# An antibody Fv at the helix and strands of a Streptomyces hydrolase

The target was an MBL fold metallo-hydrolase from Streptomyces, or possibly one domain of it: MAVRLTLVSGERTGMVSLWESGAASLLFIDTGTEHTWQDDLVLTSEHDLPRILVPLVKLVEAAADGR

The starting Fv was: VH: EVQLVESGGGLVQPGGSLRLSCAASGFTLSSFNMNWVRQAPGKGLEWVGEIFSKIFSYTTHYAESVKGRFTISRDDSKNSLYLQMNSLKTEDTAVYYCARDHGGGPGASEDEERTAPWGQGTTVTVSS VL: DIVMTQTPLSLSVTPGQPASISCKSSQSLLLGIGTNFLNWVLQKPGQSPQRLIYEASNRASGVPDRFSGSGSGTDFTLKISRVEAEDVGVYYCMQDYYGGTFGQGTKLEIK

The site centred on a target helix bearing the nonpolar I52, V54, P55, L56, V57 and L59 and the charged D48, R51, K58 and E61. Neighbouring strands contributed L26, W37, D39 and L41, and a loop beyond the helix supplied A62 and A63. CDR-H2 spanned strands and helix, CDR-H3 lay near R51, CDR-L1 ran along the helix, and CDR-L3 met the loop.

Binder residues are marked VH or VL and numbered sequentially along each chain; unmarked residues belong to the target. Each variant was compared with the parent sequence, meaning the best design up to that point. None of these binders was made or assayed, and structures and outcomes alike were computed.

## The loop, the hydrophobic patch and the helix flank

VL Y98G removed a CDR-L3 ring that had rested on A62 and A63. Against the parent sequence, predicted binding was worse, and the edit was dropped. The variant could not be placed reliably on the target. Glycine probably gave up packing against the loop and may also have made CDR-L3 more flexible.

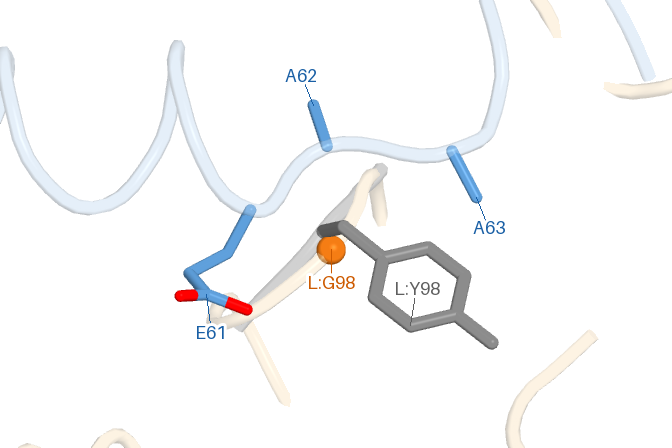
VL Y98G is laid onto the earlier design's pose near E61, A62 and A63, with the old side chain gray, the new residue orange and the target's residues blue. These views use one predicted model apiece and draw its polar contacts as dashes; the description keeps to bonds found in a majority of the models.

VH K54Y and VH F56M changed CDR-H2, where the lysine had grazed D39 and the phenylalanine had covered a hydrophobic patch of L26, W37, I52, P55, L56 and L59. Following these edits, the Fv was predicted to bind more weakly, and neither was kept. No dependable structure emerged. Flexible methionine may have filled the patch less well than a ring, although the tyrosine could have shared the blame.

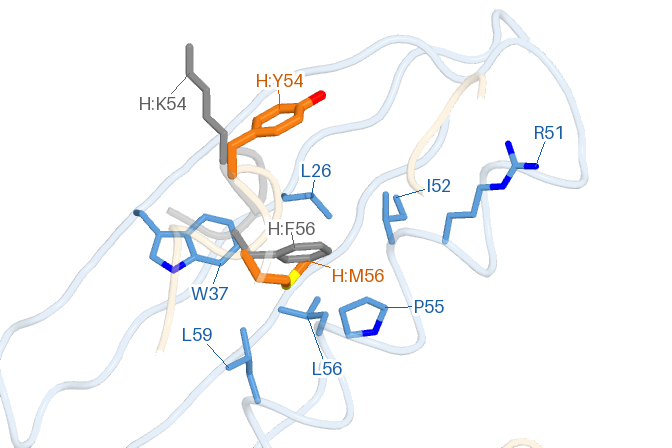
VH F56M and VH K54Y are shown with L26, W37, I52, P55, L56 and L59.

VL G32S added a small side chain at a CDR-L1 position that had no consistent target contact. Introduced into the parent sequence, it produced a gain in predicted binding and was carried forward. The serine hydrogen-bonded to E61 through both backbone and side chain, a likely source of the gain, since carboxylates readily accept such bonds. Elsewhere, VH K54 formed a salt bridge with D39 and VL L31 reached K58, while VH T59 left L59.

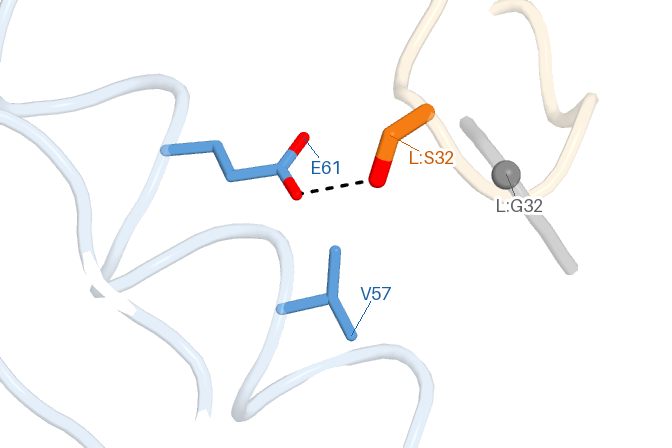
VL G32S is shown beside V57 and E61.

## The heavy-chain loops and the light-chain rim

VH I55L altered a residue lying against L41, and VH G104A one that only brushed R51. With both in place, the modelled Fv bound about as before, so the parent sequence stood. Leucine reached L26, D39 and L41, while alanine lightly touched R51 and P55. VH G105 gained a backbone hydrogen bond to R51, but VH K54 lost its salt bridge, suggesting that gains and losses roughly cancelled.

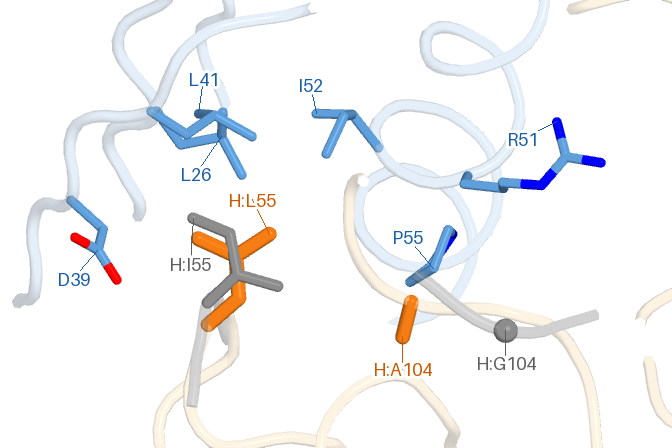
VH I55L and VH G104A are shown with L26, D39, L41, R51 and P55.

VL Y98K replaced the tyrosine, which now lay against A63 and G66. Grafting it onto the parent sequence left the predicted grip essentially unchanged, and it was not retained. Lysine packed against A62 and A64. Its long hydrocarbon stem apparently stood in for the ring, as glycine could not.

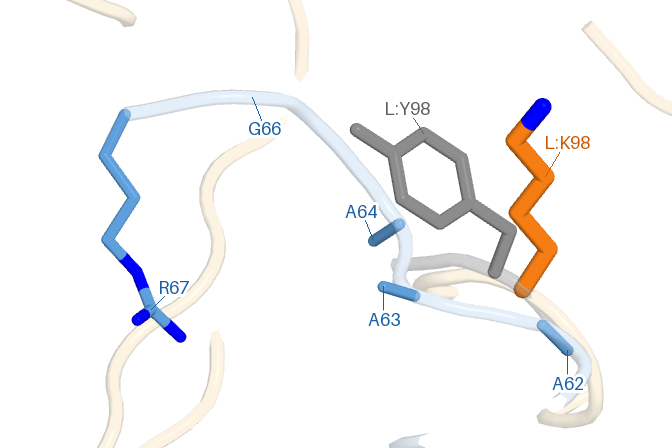
VL Y98K is shown near A62, A63, A64 and G66.

VH F56V shortened the residue on the hydrophobic patch, while VH E113Q neutralized the salt-bridge partner of R51. As for this pair, computed binding ended up far worse, and it was discarded. The model gave no trustworthy arrangement of the complex. Valine was probably too short to span the patch, and losing the charge pair may have added to the cost.

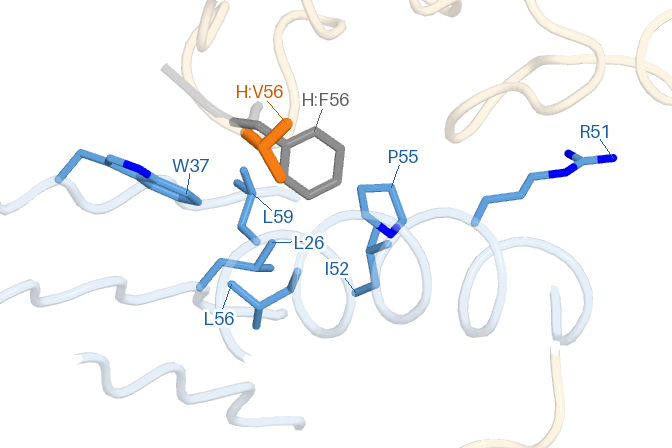
VH F56V is shown among L26, W37, I52, P55, L56 and L59.

VH E50W replaced a glutamate paired with K58, and VH G107Y a glycine whose backbone bonded to D48. Relative to the parent sequence the prediction was worse, and both were set aside. Tryptophan lay against K58, which now paired with VH D101 and VL D96. Tyrosine kept the D48 bond, packed against V42 and hydrogen-bonded to its backbone. These additions may have been outweighed by losses, including the VH E50 and VH K54 salt bridges and the VL S32 backbone bond to E61.

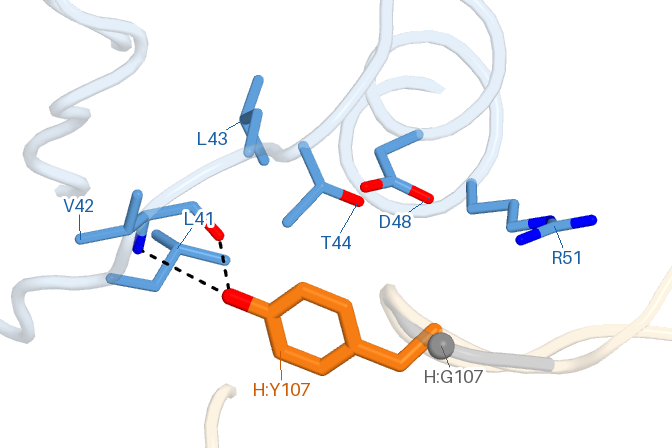
VH G107Y is shown with L41, V42, L43 and D48.

VL Q27Y changed a CDR-L1 residue with no lasting hold on the target. Following the edit, the Fv was expected to bind about as strongly as before, and the parent sequence was retained. Tyrosine found no steady partner either, so the position seemed to lie outside the working interface.

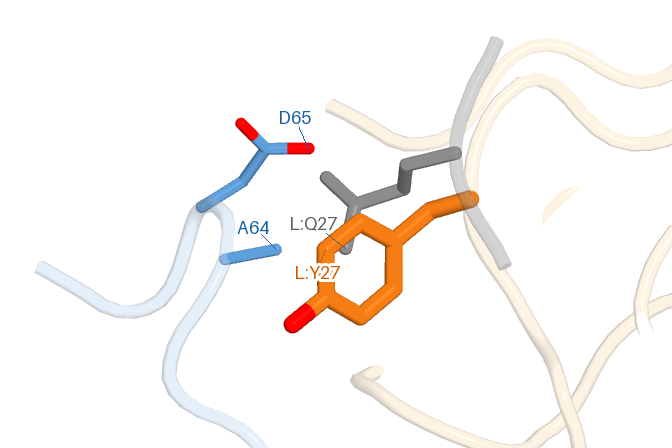
VL Q27Y is shown with A64 and D65.

VH D111E lengthened a residue without stable target contacts, and VL Y98F took the hydroxyl from the ring on A63 and G66. Together they produced no net change in predicted binding and were not carried forward. The glutamate remained unengaged, while phenylalanine rested on A62 and A63. The hydroxyl appeared dispensable against these small nonpolar residues.

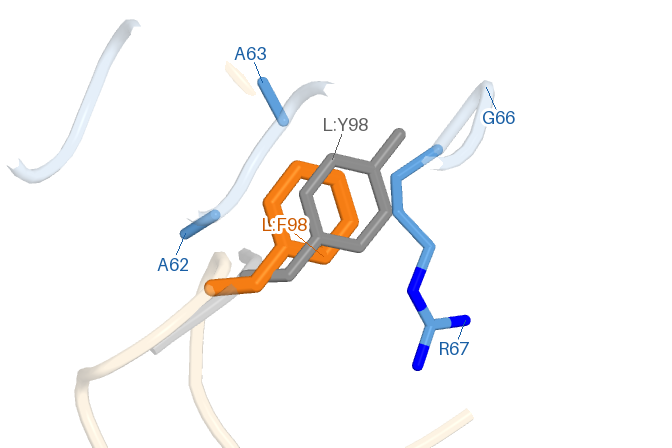
VL Y98F is shown near A62, A63 and G66.

## The strand surface and the helix around R51

VH I55F enlarged the residue on L41, and VH E110W replaced one that skimmed H47 and R51. Once both were made, the modelled Fv bound more loosely, and they were dropped. Tryptophan packed against R51 and bonded to it through the backbone, but phenylalanine only grazed W37 and D39. Losing the L41 contact, the VH K54 salt bridge and some CDR-L1 packing plausibly cost more than the tryptophan returned.

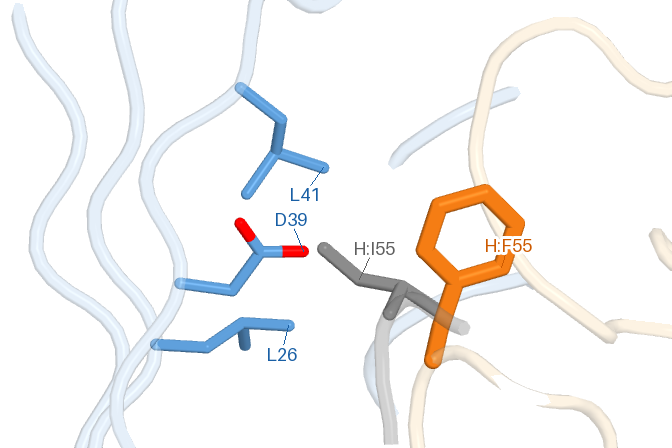
VH I55F is shown with L26, D39 and L41.

VH F56N, made alone, put a small polar amide in place of the ring on the hydrophobic patch. It loosened the predicted grip, and phenylalanine stayed. Asparagine still met W37 and L59 but no longer L26, I52, P55 or L56, and the VH K54 salt bridge disappeared. This was the clearest evidence that the patch favored a large nonpolar side chain.

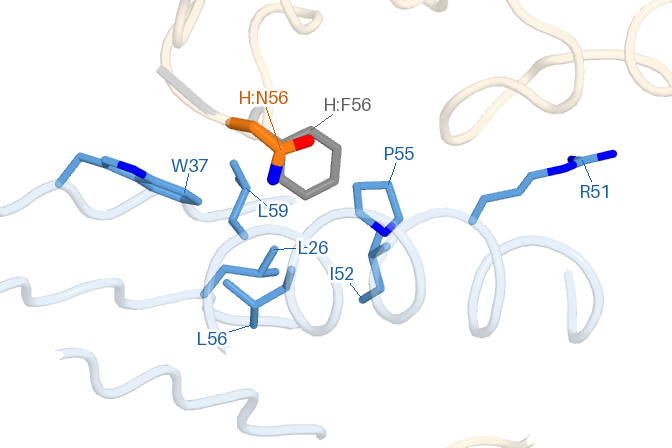
VH F56N is shown among L26, W37, I52, P55, L56 and L59.

VH E113Y replaced the glutamate paired with R51, while VL L31I reshaped a leucine touching V57 and K58. With this pair, the Fv ended up binding better in the prediction and became the parent sequence. Tyrosine lay against R51, and isoleucine contacted V54 and V57. VH E110 also gained a hydrogen bond to H47, and VH I55 reached I52. An aromatic face can suit arginine and may have compensated for the salt bridge, but neither edit was examined alone.

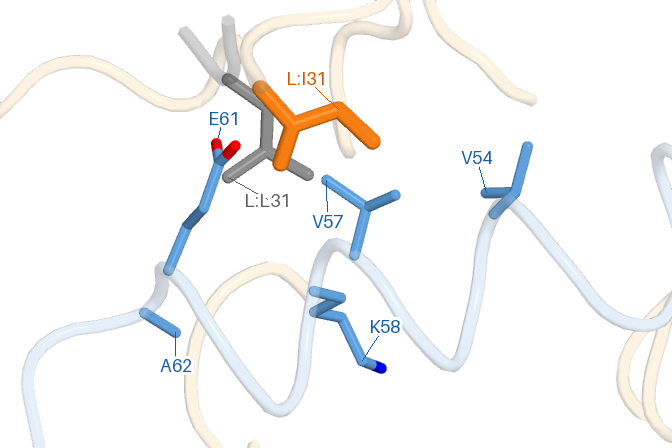
VL L31I is shown beside V54, V57 and K58.

## The surroundings of K58 and D39

VH G104K replaced a glycine bonded backbone to backbone with R51, and VL F37R a ring resting on V54 and K58. Compared with the parent sequence, modelled binding was worse, and neither was kept. Lysine touched P55 and arginine V54, but both brought positive charge close to K58, whose salt bridge with VH E50 was lost. Repulsion was the likely cause.

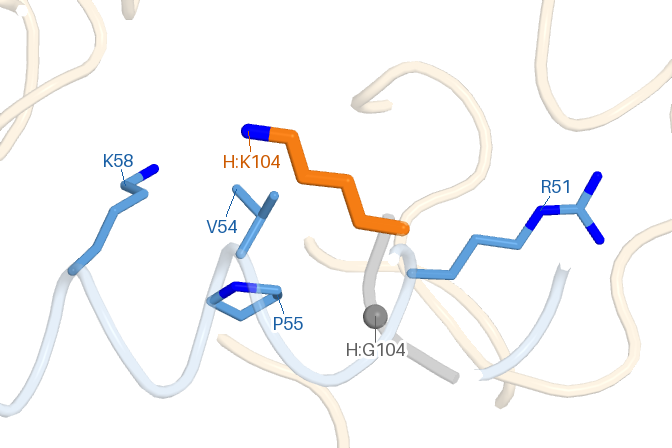
VH G104K is shown with R51, V54, P55 and K58.

VH I55T changed the isoleucine now lying on I52, and VH G105E a glycine in glancing contact with R51 and I52. Following these edits, the Fv was predicted to bind far more weakly, and the variant was discarded. Threonine only brushed L26, W37 and D39, while glutamate sat near the negative D39, which lost its salt bridge with VH K54. VH F56 also left L26. Charge repulsion and thinner nonpolar packing probably acted together.

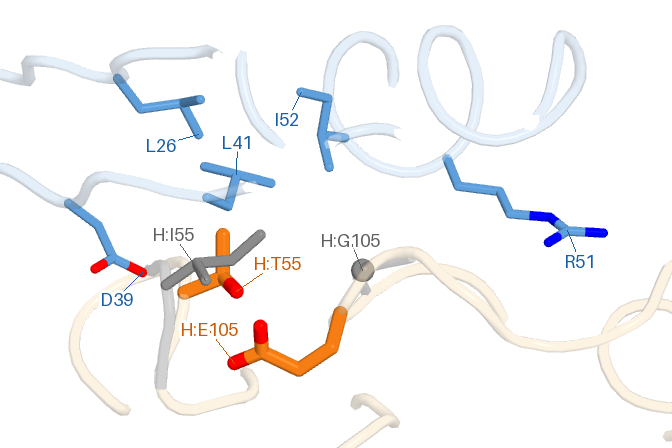
VH I55T and VH G105E are shown with L26, D39, R51 and I52.

VL T35F enlarged a residue on V54, and VL F37Y added a hydroxyl to the ring on V54 and K58. Introduced into the parent sequence, they produced a loss in computed binding and were not retained. Both positions kept their contacts, and tyrosine added a hydrogen bond to the V54 backbone. However, VL S32 lost its backbone bond to E61 and VL I33 left V54, suggesting that the extra bulk had displaced CDR-L1.

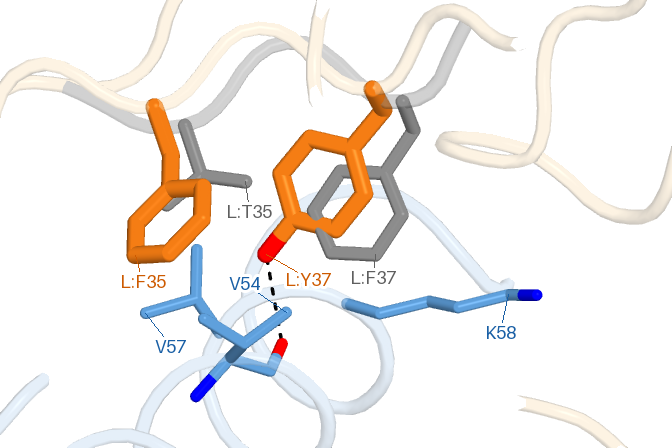
VL F37Y and VL T35F are shown beside V54, V57 and K58.

VH K54R exchanged the salt-bridge partner of D39, and VL Y98P replaced the ring now on A62, A63 and A64. With these in place, the Fv was expected to bind more loosely, so the parent sequence stood. Arginine preserved the bridge, proline touched K58 and A62, and VL T35 left V54. The contacts did not clearly explain the loss, though proline may have constrained CDR-L3 unfavorably.

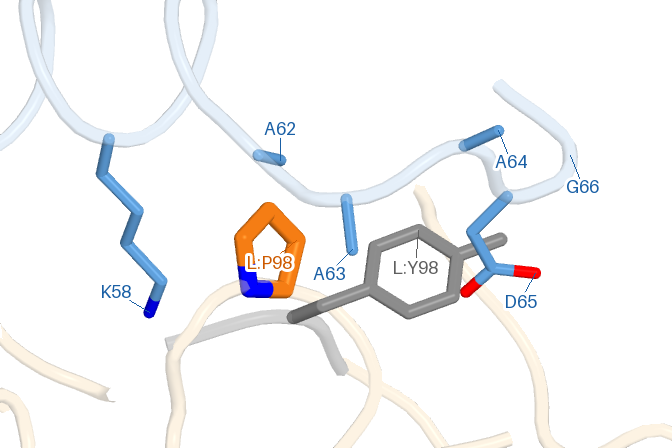
VL Y98P is shown with K58, A62, A63 and A64.

## CDR-L1 along V54 and V57

VL I31S and VL F37L reduced two side chains, the first lying on V54 and V57 and the second on V54 and K58. Grafting them onto the parent sequence improved its predicted grip, and both were carried forward. Serine kept V57 and leucine kept K58, while each gave up V54. VH D101 gained a salt bridge with K58, VH F52 met P55, and VH T59 returned to L59. The smaller residues may have let VH settle closer to the helix, though their separate contributions were unresolved.

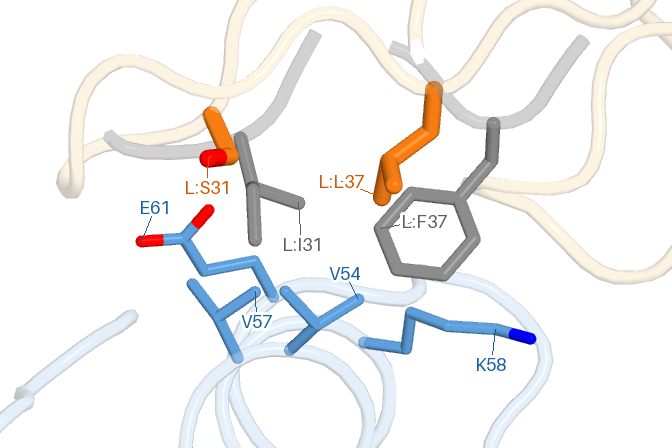
VL I31S and VL F37L are shown with V54, V57, K58 and E61.

VL I33D put a carboxylate where isoleucine had covered L53, V54 and V57. In this case the Fv ended up with worse predicted binding, and isoleucine stayed. Aspartate retained only V57, and VL S31 lost its own contact with that residue. A short, charged side chain was probably a poor match for this nonpolar face.

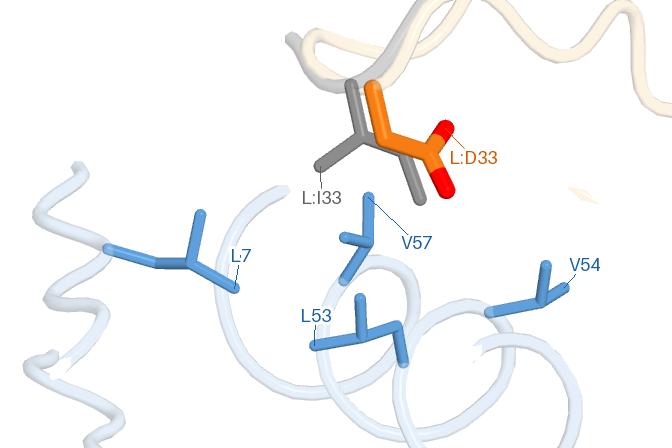
VL I33D is shown near L7, L53, V54 and V57.

## The interface as a whole

The best design combined VH E113Y with VL L31S, G32S and F37L. It had a confidently modelled interface and was predicted to bind far better than the starting Fv.

Its sequence was: VH: EVQLVESGGGLVQPGGSLRLSCAASGFTLSSFNMNWVRQAPGKGLEWVGEIFSKIFSYTTHYAESVKGRFTISRDDSKNSLYLQMNSLKTEDTAVYYCARDHGGGPGASEDEYRTAPWGQGTTVTVSS VL: DIVMTQTPLSLSVTPGQPASISCKSSQSLLSSIGTNLLNWVLQKPGQSPQRLIYEASNRASGVPDRFSGSGSGTDFTLKISRVEAEDVGVYYCMQDYYGGTFGQGTKLEIK

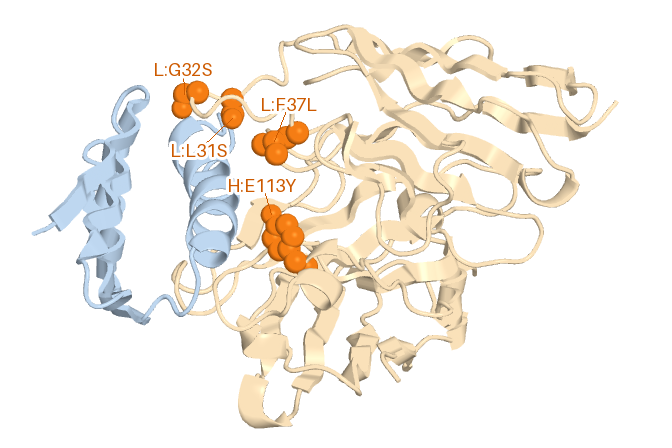
The final complex is shown with the target pale blue, the binder pale orange and the side chains that differ from the start as orange spheres.

The predictions favored a large nonpolar ring at VH 56, spanning the patch between strands and helix, and an aliphatic residue at VL 33 against L53, V54 and V57. They also favored serine at VL 32 as a hydrogen-bond donor to E61. Complementary charges surrounded this core in the best model, with VH E50 and VH D101 at K58, and VH K54 at D39.

On the less direct evidence of paired edits, the predictions favored tyrosine at VH 113 against R51, isoleucine or leucine at VH 55, and modest side chains at VL 31 and VL 37. VL 98 tolerated tyrosine, phenylalanine or lysine against the target loop, whereas variants with glycine or proline there fared worse.

The features to avoid, by these predictions, were positive charge near K58, negative charge near D39, small polar residues on the hydrophobic surfaces, and added bulk that made a local contact at the expense of established ones.